Researcher: The target is an ester cyclase from Streptomyces albus: MNDRRFSDLDESVQDELTYNDKVLTRQEYADMIAADIKAVPDLRFDAHLLLTDDDIVACRLWFDCTPTGTLFGQTPTGRRISFGEHVFYRFRAGRIAQVWSLIDRDAVATQLTG

The starting nanobody, numbered sequentially, is: QVQLVEYGGGSVQAGGYLRLSCVASGSLDNIIAMGWYRQAPGKERELVASITVSGSTNYADSVKGRFTISRDNAKNTVYLQMNSLKPEDTAVYYCAAIRFYYFLIFYWGQGTQVTVSS

Modelled complex:
């Protein structure tokens, strides 16, 4: 089931947000997500840890995919990979206003290069 | 898409109780949490209570000990039992569902009015 639509982002994300302390427009954030979808269209995820408090959602996510496009600077190799992300979302008026994301890029690079 | 419909709002005197329910329908894959938010006039929407798919709950400090969130997974329904209501609880209460798909996506119901008179 693919619910990726730009109208969903209007309801989920502020006009401007910070992503790892860098200001992005909603469209720039949408472009990042679209690139991820293109690189790993078979992405499956599992929330190993999910915490909510006031306006923050904190997650440890575990991903499983076979990249078909460039992912975090790495060329696809046909290999199936798994990796984690630790991410904090802060919301304002019910929409994402800040994201702090830390992805295990070493795990991705190691599994793809071999 | 996820559709959320709230039931159970209304008017009650202070010290009273209400029970809200929210029925989710549509594409429910990858929903990781549901919850209740509220918005009083002139204020921002704020979290009241949330419950994850694993059953973990969280509450705003202002409602701890008075409100209880629960869910019925078979019916895709979450409930908010609101006891010992105060005039400060007066707000529109919105059901929310959180999906993860490369990022968090919030879905919102239309809201139900809760009015607590002194």

Modeller: Every structure and binding outcome here comes from computation, with nothing measured.

Researcher: What does N30D/N58D/Y102R/F103G do? Binder Asn30 touches target Phe45, Asn58 hydrogen-bonds to target Thr52's backbone, and CDR3's Tyr102 and Phe103 rest against target Ile33 and its neighbours.

Modeller: Predicted affinity falls sharply, and no reliable pose emerges. Stripping two rings from a largely hydrophobic patch is a plausible cause, though the mutations cannot be separated.

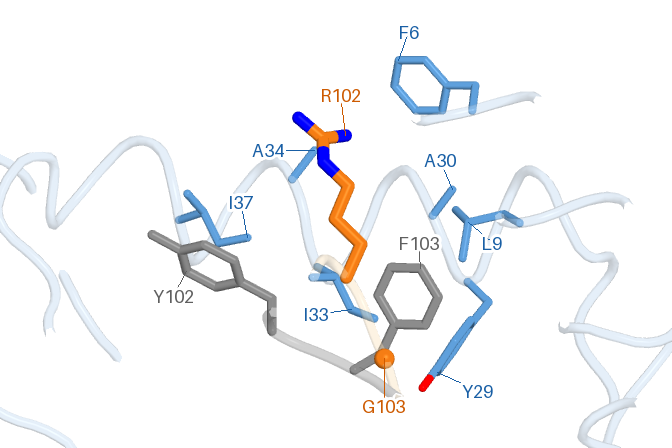
Y102R/F103G, with old side chains gray and new ones orange, near target Leu9, Tyr29, Ile33 and Ile37 in blue. Only one of the repeated predictions is pictured each time, with dashes for its possible hydrogen bonds; the text goes by what most predictions agree on, which may be fewer bonds.

Researcher: And S50A/Y102R? Binder Ser50 hydrogen-bonds to target Thr52, and Tyr102 to target Val40's backbone.

Modeller: The modelled interaction gets weaker, with the binder's placement uncertain. Alanine lacks serine's hydroxyl, and arginine may be a poor substitute for a ring beside target Ile37 and Leu43.

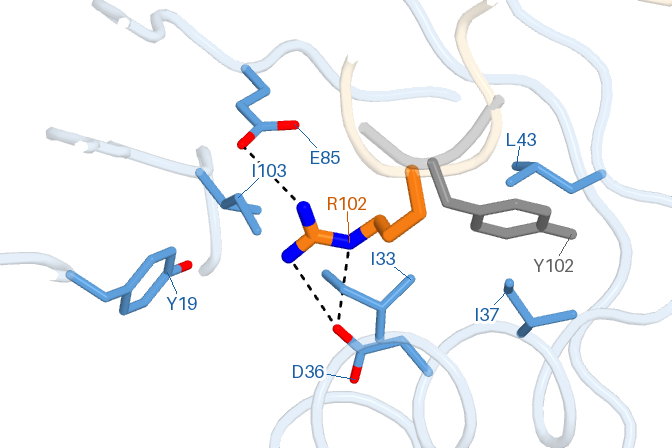
Y102R near target Ile33, Asp36, Ile37 and Leu43.

Researcher: What about Y102D/F103V/L104F/F106W? Besides the rings on target Ile33, this changes binder Leu104, on target Val57 and Tyr89, and binder Phe106, on target Phe91.

Modeller: Predicted affinity falls steeply, leaving no dependable contacts to read. Aspartate might repel target Asp36, while the other mutations reshape much of CDR3's hydrophobic surface.

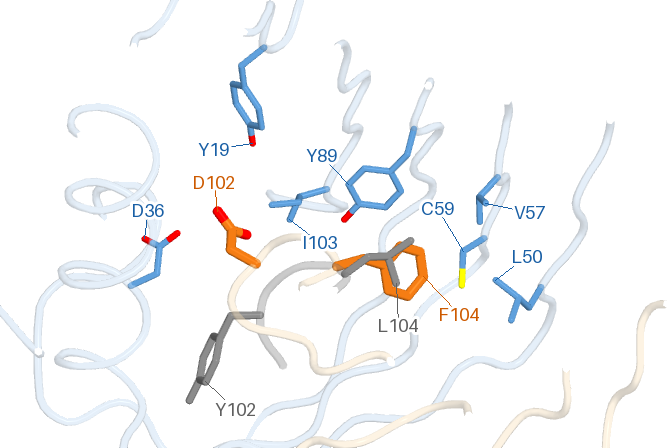
Y102D/L104F near target Asp36, Val57 and Tyr89.

Researcher: How does N30I/L104F fare? The original residues touch target Phe45, and target Val57 and Tyr89, respectively.

Modeller: The modelled interaction is much weaker, and the pose is unresolved. Phenylalanine may be too bulky at 104, but losing binder Asn30 could matter as much.

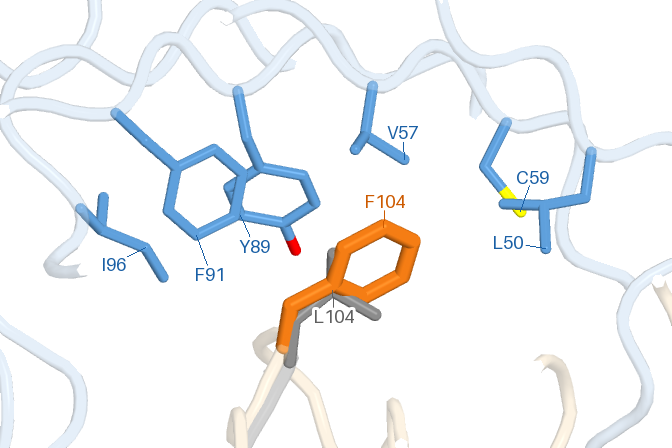
L104F near target Val57, Tyr89 and Phe91.

Researcher: And S27R/F100R? Binder Ser27 grazes target Asp3, while Phe100 sits against target Phe45, Leu61 and Phe63.

Modeller: Predicted affinity falls. There is no trustworthy pose, but burying a charge in that nonpolar cluster is probably costly.

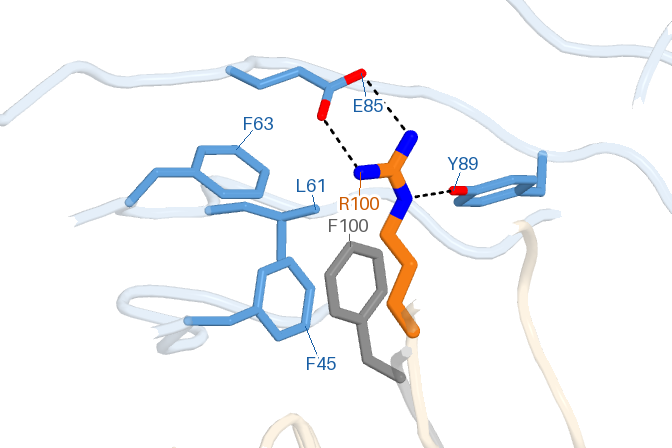
F100R near target Phe45, Leu61 and Phe63.

Researcher: What about F100Y/Y101D? Binder Phe100 occupies that same cluster, and Tyr101 touches target Asn2, Arg4 and Ile37.

Modeller: Predicted affinity rises, making this variant the incumbent. Binder Tyr100 keeps the ring contacts, and Asp101 forms a salt bridge with target Arg5. Binder Thr52 and Ser54 gain hydrogen bonds to target Ala47's backbone, although binder Asn58, Arg99 and Tyr102 lose polar contacts. Charge pairing alongside preserved packing may explain the gain, with neither mutation isolated.

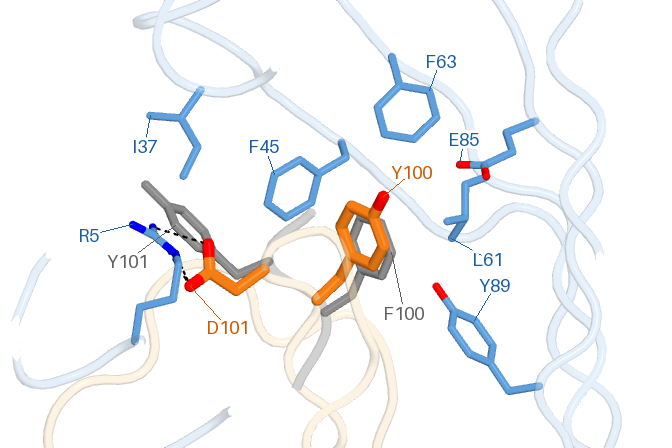
F100Y/Y101D near target Arg5, Phe45, Leu61 and Phe63.

Researcher: What does Y102L/F106P do? Binder Tyr102 lies against target Ile33, Asp36, Ile37 and Leu43, and binder Phe106 against target Val57 and Phe91.

Modeller: The modelled interaction gets far weaker, with no convincing pose. Both rings disappear, and proline may also distort the CDR3 backbone.

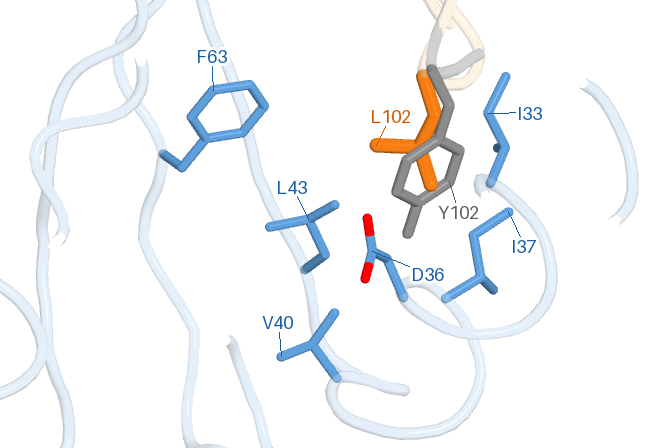
Y102L near target Ile33, Asp36, Ile37 and Leu43.

Researcher: And I98L alone? Binder Ile98, in CDR3, touches target Leu50.

Modeller: Predicted affinity falls. Leucine still touches Leu50, while binder Ser54 loses its hydrogen bond to target Ala47. Different branching may nudge the neighbouring loops, but the local contacts explain little.

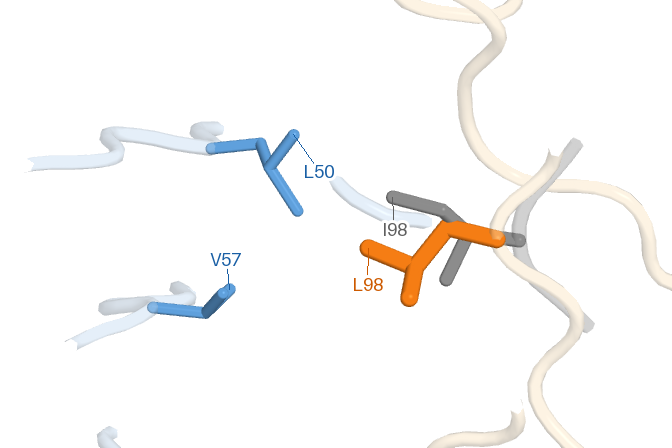
I98L near target Leu50 and Val57.

Researcher: How about S54N/R99W/F103R/Y107W? Binder Ser54 bonds to target Ala47, Arg99 sits near the like-charged target Arg4, Phe103 contacts a patch including target Leu9, Tyr29 and Ile33, and binder Tyr107 brushes target Asp8.

Modeller: There is a large fall in predicted affinity, and the binder cannot be placed reliably. Arginine in Phe103's mostly hydrophobic site is one suspect among the four.

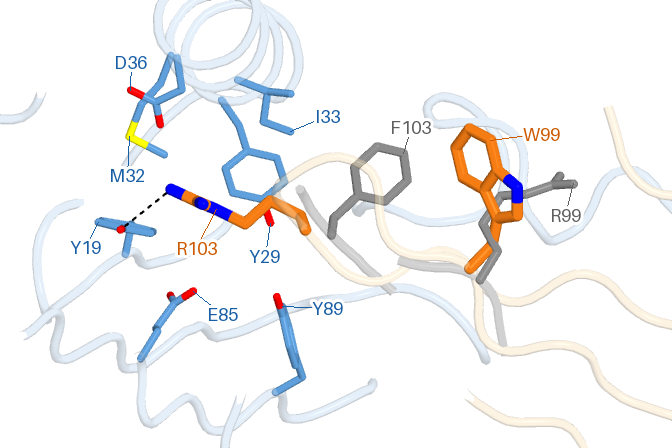
F103R/R99W near target Tyr29, Ile33 and Asp36.

Researcher: And S56R/F106L? Binder Ser56, in CDR2, skims target His48 and Leu49; binder Phe106 spans target Val57 and Phe91.

Modeller: The modelled interaction weakens. Arginine reaches target Leu49, and leucine retains only target Phe91. Despite extra packing elsewhere, CDR2 loses its hydrogen bonds to target Ala47. Either that or the missing ring could be responsible.

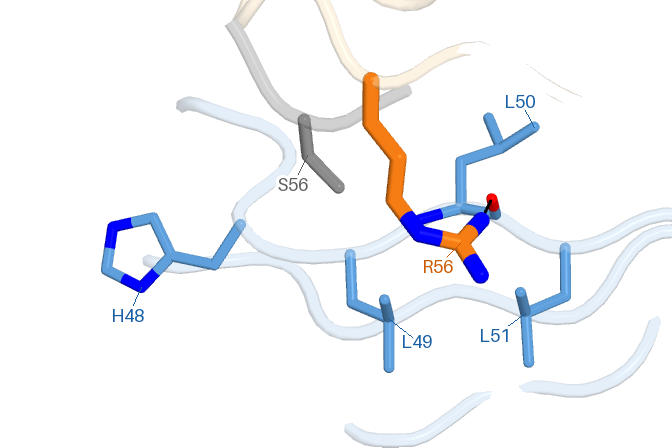
S56R near target His48 and Leu49.

Researcher: What about F106Y, at that same spot on target Val57 and Phe91?

Modeller: Predicted affinity rises sharply, and this becomes the incumbent. Binder Tyr106 stays on Phe91 but leaves Val57, and binder Asp29 gains a salt bridge with target Arg4. A ring with a polar tip may suit this site, though the contacts hardly explain so large a gain.

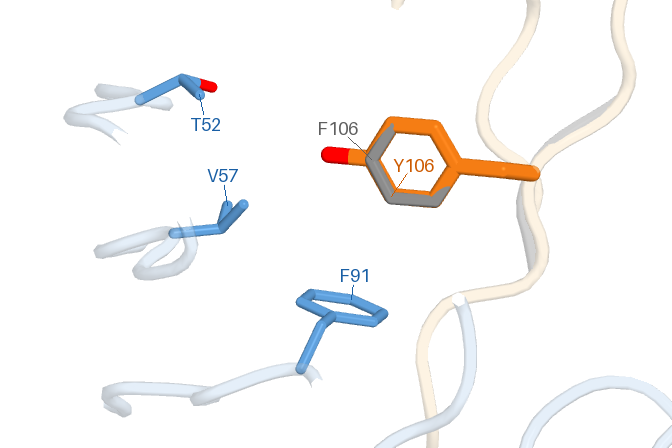
F106Y near target Thr52, Val57 and Phe91.

Researcher: How does I32L/I98L/L104A/I105R fare? Binder Ile32 touches target Phe45 and Ala47; Ile98 touches target Leu50; Leu104 touches target Val57 and Tyr89; and Ile105 touches target Asp8.

Modeller: The modelled interaction gets stronger, so all four mutations enter the incumbent. The pose shifts, bringing binder Leu32 onto target Leu50 and binder Leu98 onto target Val57. Binder Ala104's backbone hydrogen-bonds to target Tyr89. Binder Arg105 bonds to target Ser12 and the backbone of target Arg5, Ser7 and Asp8, while the framework gains contacts with target Ala93 and Gly94. Arginine probably suits that polar loop better than isoleucine, and alanine may allow a closer approach. I98L, unfavorable alone, is carried along without proof that it helps.

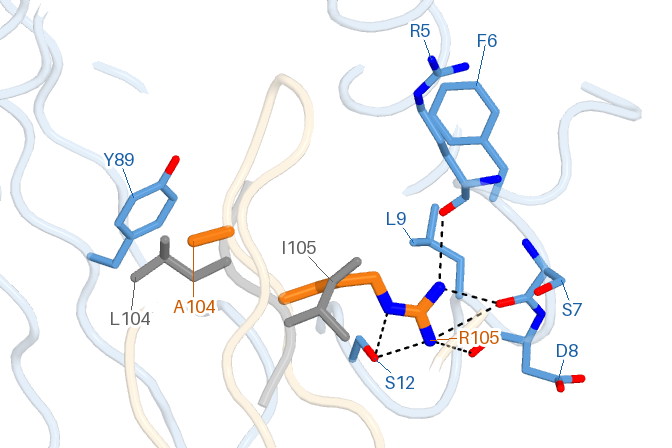
I105R/L104A near target Arg5, Ser7, Asp8, Ser12 and Tyr89.

Researcher: And L98K/Y100L? Binder Leu98 rests on target Val57, and Tyr100 on target Phe45, Leu61 and Phe63.

Modeller: Predicted affinity falls a long way. In a shifted pose, lysine meets target Phe91, while leucine touches target Phe45 and Tyr89 but neither Leu61 nor Phe63. A charge on a nonpolar surface and an underfilled cluster could both contribute.

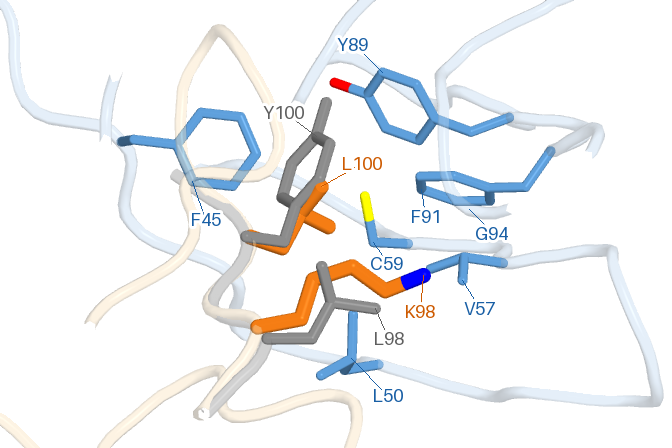
Y100L/L98K near target Phe45, Val57, Tyr89 and Phe91, with the old binder laid onto the new pose.

Researcher: What does Y102I do? Binder Tyr102 now contacts target Arg5, Asp36, Ile37, Val40 and Leu43, and again hydrogen-bonds to Val40's backbone.

Modeller: It makes the modelled interaction much weaker. Isoleucine touches target Arg5, Phe6, Ile33 and Ile37, missing Val40 and Leu43, and binder Tyr100 loses target Phe63. This short, beta-branched side chain seems to fit poorly.

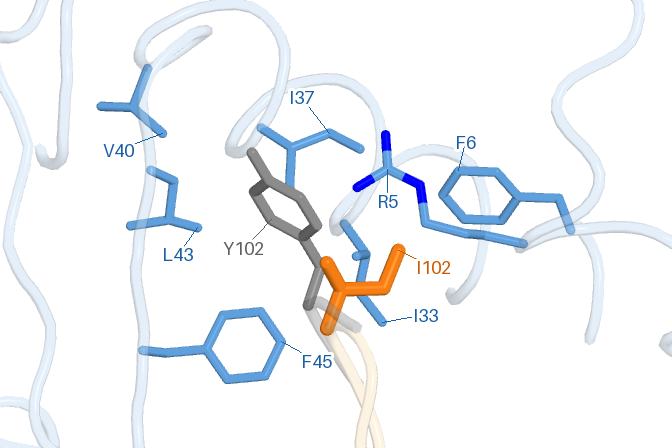
Y102I near target Arg5, Ile37, Val40 and Leu43.

Researcher: And R105Q? Binder Arg105 bonds to target Ser12 and the backbone of the preceding loop.

Modeller: Predicted affinity falls markedly. Glutamine keeps Ser12 but loses the backbone bonds, and framework contacts rearrange. This single mutation suggests that arginine's reach and hydrogen-bond donors matter here.

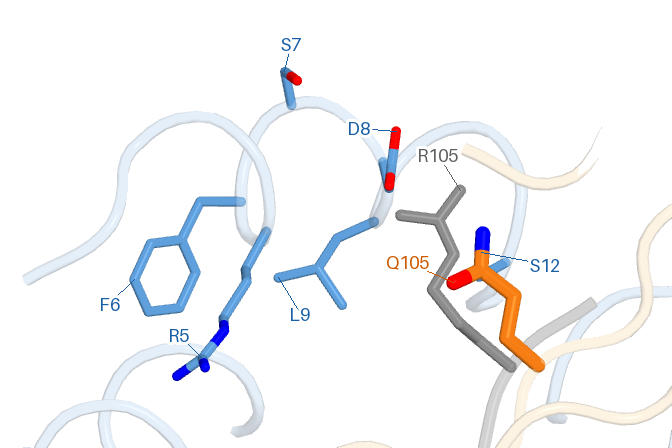
R105Q near target Arg5, Ser7, Asp8 and Ser12.

Researcher: What about S50Q? Binder Ser50 now only grazes target Thr52.

Modeller: Predicted affinity is essentially unchanged, and the incumbent stays. Glutamine makes similarly faint contact, so this position probably contributes little in the current pose.

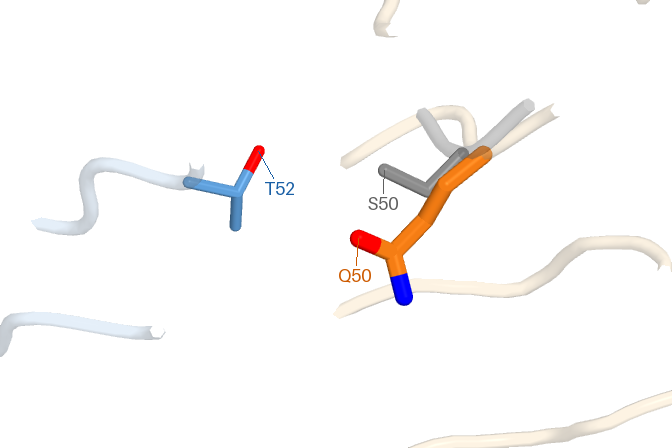
S50Q near target Thr52.

Researcher: How about Y102N/R105Y? Binder Tyr102 bonds to target Val40, and Arg105 to target Ser12 and the loop before it.

Modeller: The modelled interaction gets weaker. Asparagine bonds to target Arg5 and touches Ile37, while the new tyrosine scarcely reaches target Arg5 and Ser12. Binder Ala104, Tyr106 and Trp108 also lose hydrogen bonds. That thinner network is a likely cause, though it does not explain why the loss is milder than with R105Q.

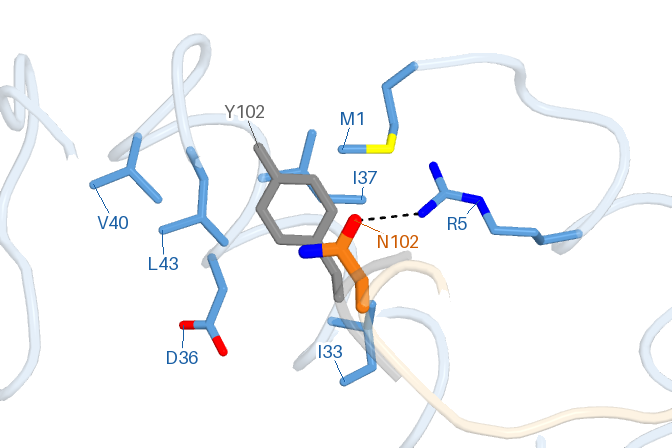
Y102N near target Arg5, Ile37 and Val40.

Researcher: And Y102L/Y107D? Binder Tyr102 occupies the site around target Ile37 and Val40, while Tyr107 brushes target Arg5.

Modeller: The modelled interaction holds about level, so neither mutation is kept. Leucine touches target Arg5, Phe6, Ile33 and Ile37, and aspartate has no lasting target contact. Added packing elsewhere may offset lost hydrogen bonds. Leucine has the same partners as isoleucine in Y102I, so contacts alone cannot explain the contrast; its shape or Y107D might.

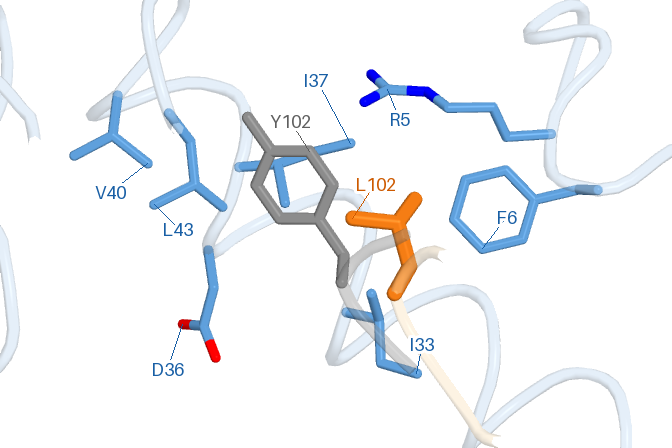
Y102L near target Arg5, Phe6, Ile33 and Ile37.

Researcher: What does N30Y do? Binder Asn30, in CDR1, lies against target Phe45.

Modeller: Predicted affinity falls heavily. Tyrosine still touches Phe45, but binder Arg45, Arg105 and Tyr106 lose hydrogen bonds to target Ala93, Ser7 and Ser12, respectively. The extra bulk may disturb how the whole binder sits.

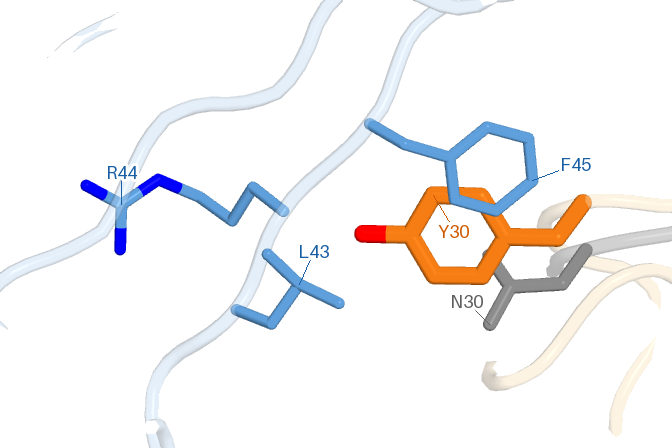
N30Y near target Leu43, Arg44 and Phe45.

Researcher: Which variant is best overall?

Modeller: The incumbent carrying I32L/I98L/F100Y/Y101D/L104A/I105R/F106Y has far higher predicted affinity than the start, with a confidently modelled interface. Its sequence is: QVQLVEYGGGSVQAGGYLRLSCVASGSLDNILAMGWYRQAPGKERELVASITVSGSTNYADSVKGRFTISRDNAKNTVYLQMNSLKPEDTAVYYCAALRYDYFARYYWGQGTQVTVSS

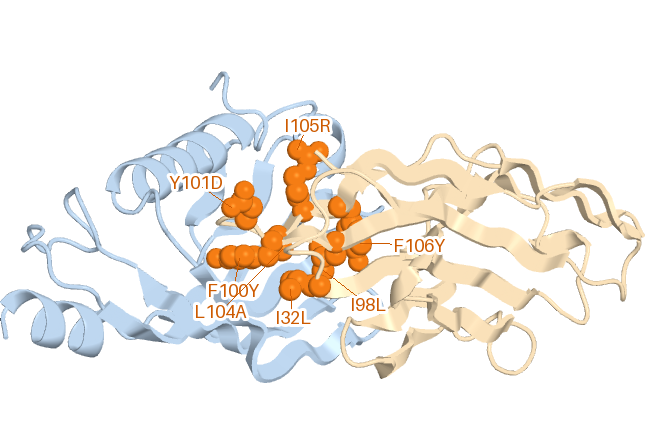
The final complex, with the target pale blue, the binder pale orange and side chains that differ from the start as orange spheres.

Researcher: What does this target want from a binder?

Modeller: The predictions favor a CDR3 that combines aromatic packing with well-placed polar groups. That means a ring at binder position 100 for target Phe45, Leu61 and Phe63; phenylalanine at 103 for target Leu9, Tyr29 and Ile33; and tyrosine at 106 for target Phe91. Tyrosine is the best-supported choice at 102, although leucine is tolerated alongside Y107D. Binder Arg105 engages the backbone of the target's N-terminal loop, and Asp101 pairs with target Arg5. Alanine at 104 and leucines at 32 and 98 meet the target's strands. Single mutations support the choices at 102, 105 and 106, while these others rest on combinations.

The predictions disfavor tyrosine at binder position 30, isoleucine at 102 and glutamine at 105. Less directly, they argue against charges at 98, 100, 102 or 103, phenylalanine at 104, and removing the ring at 106.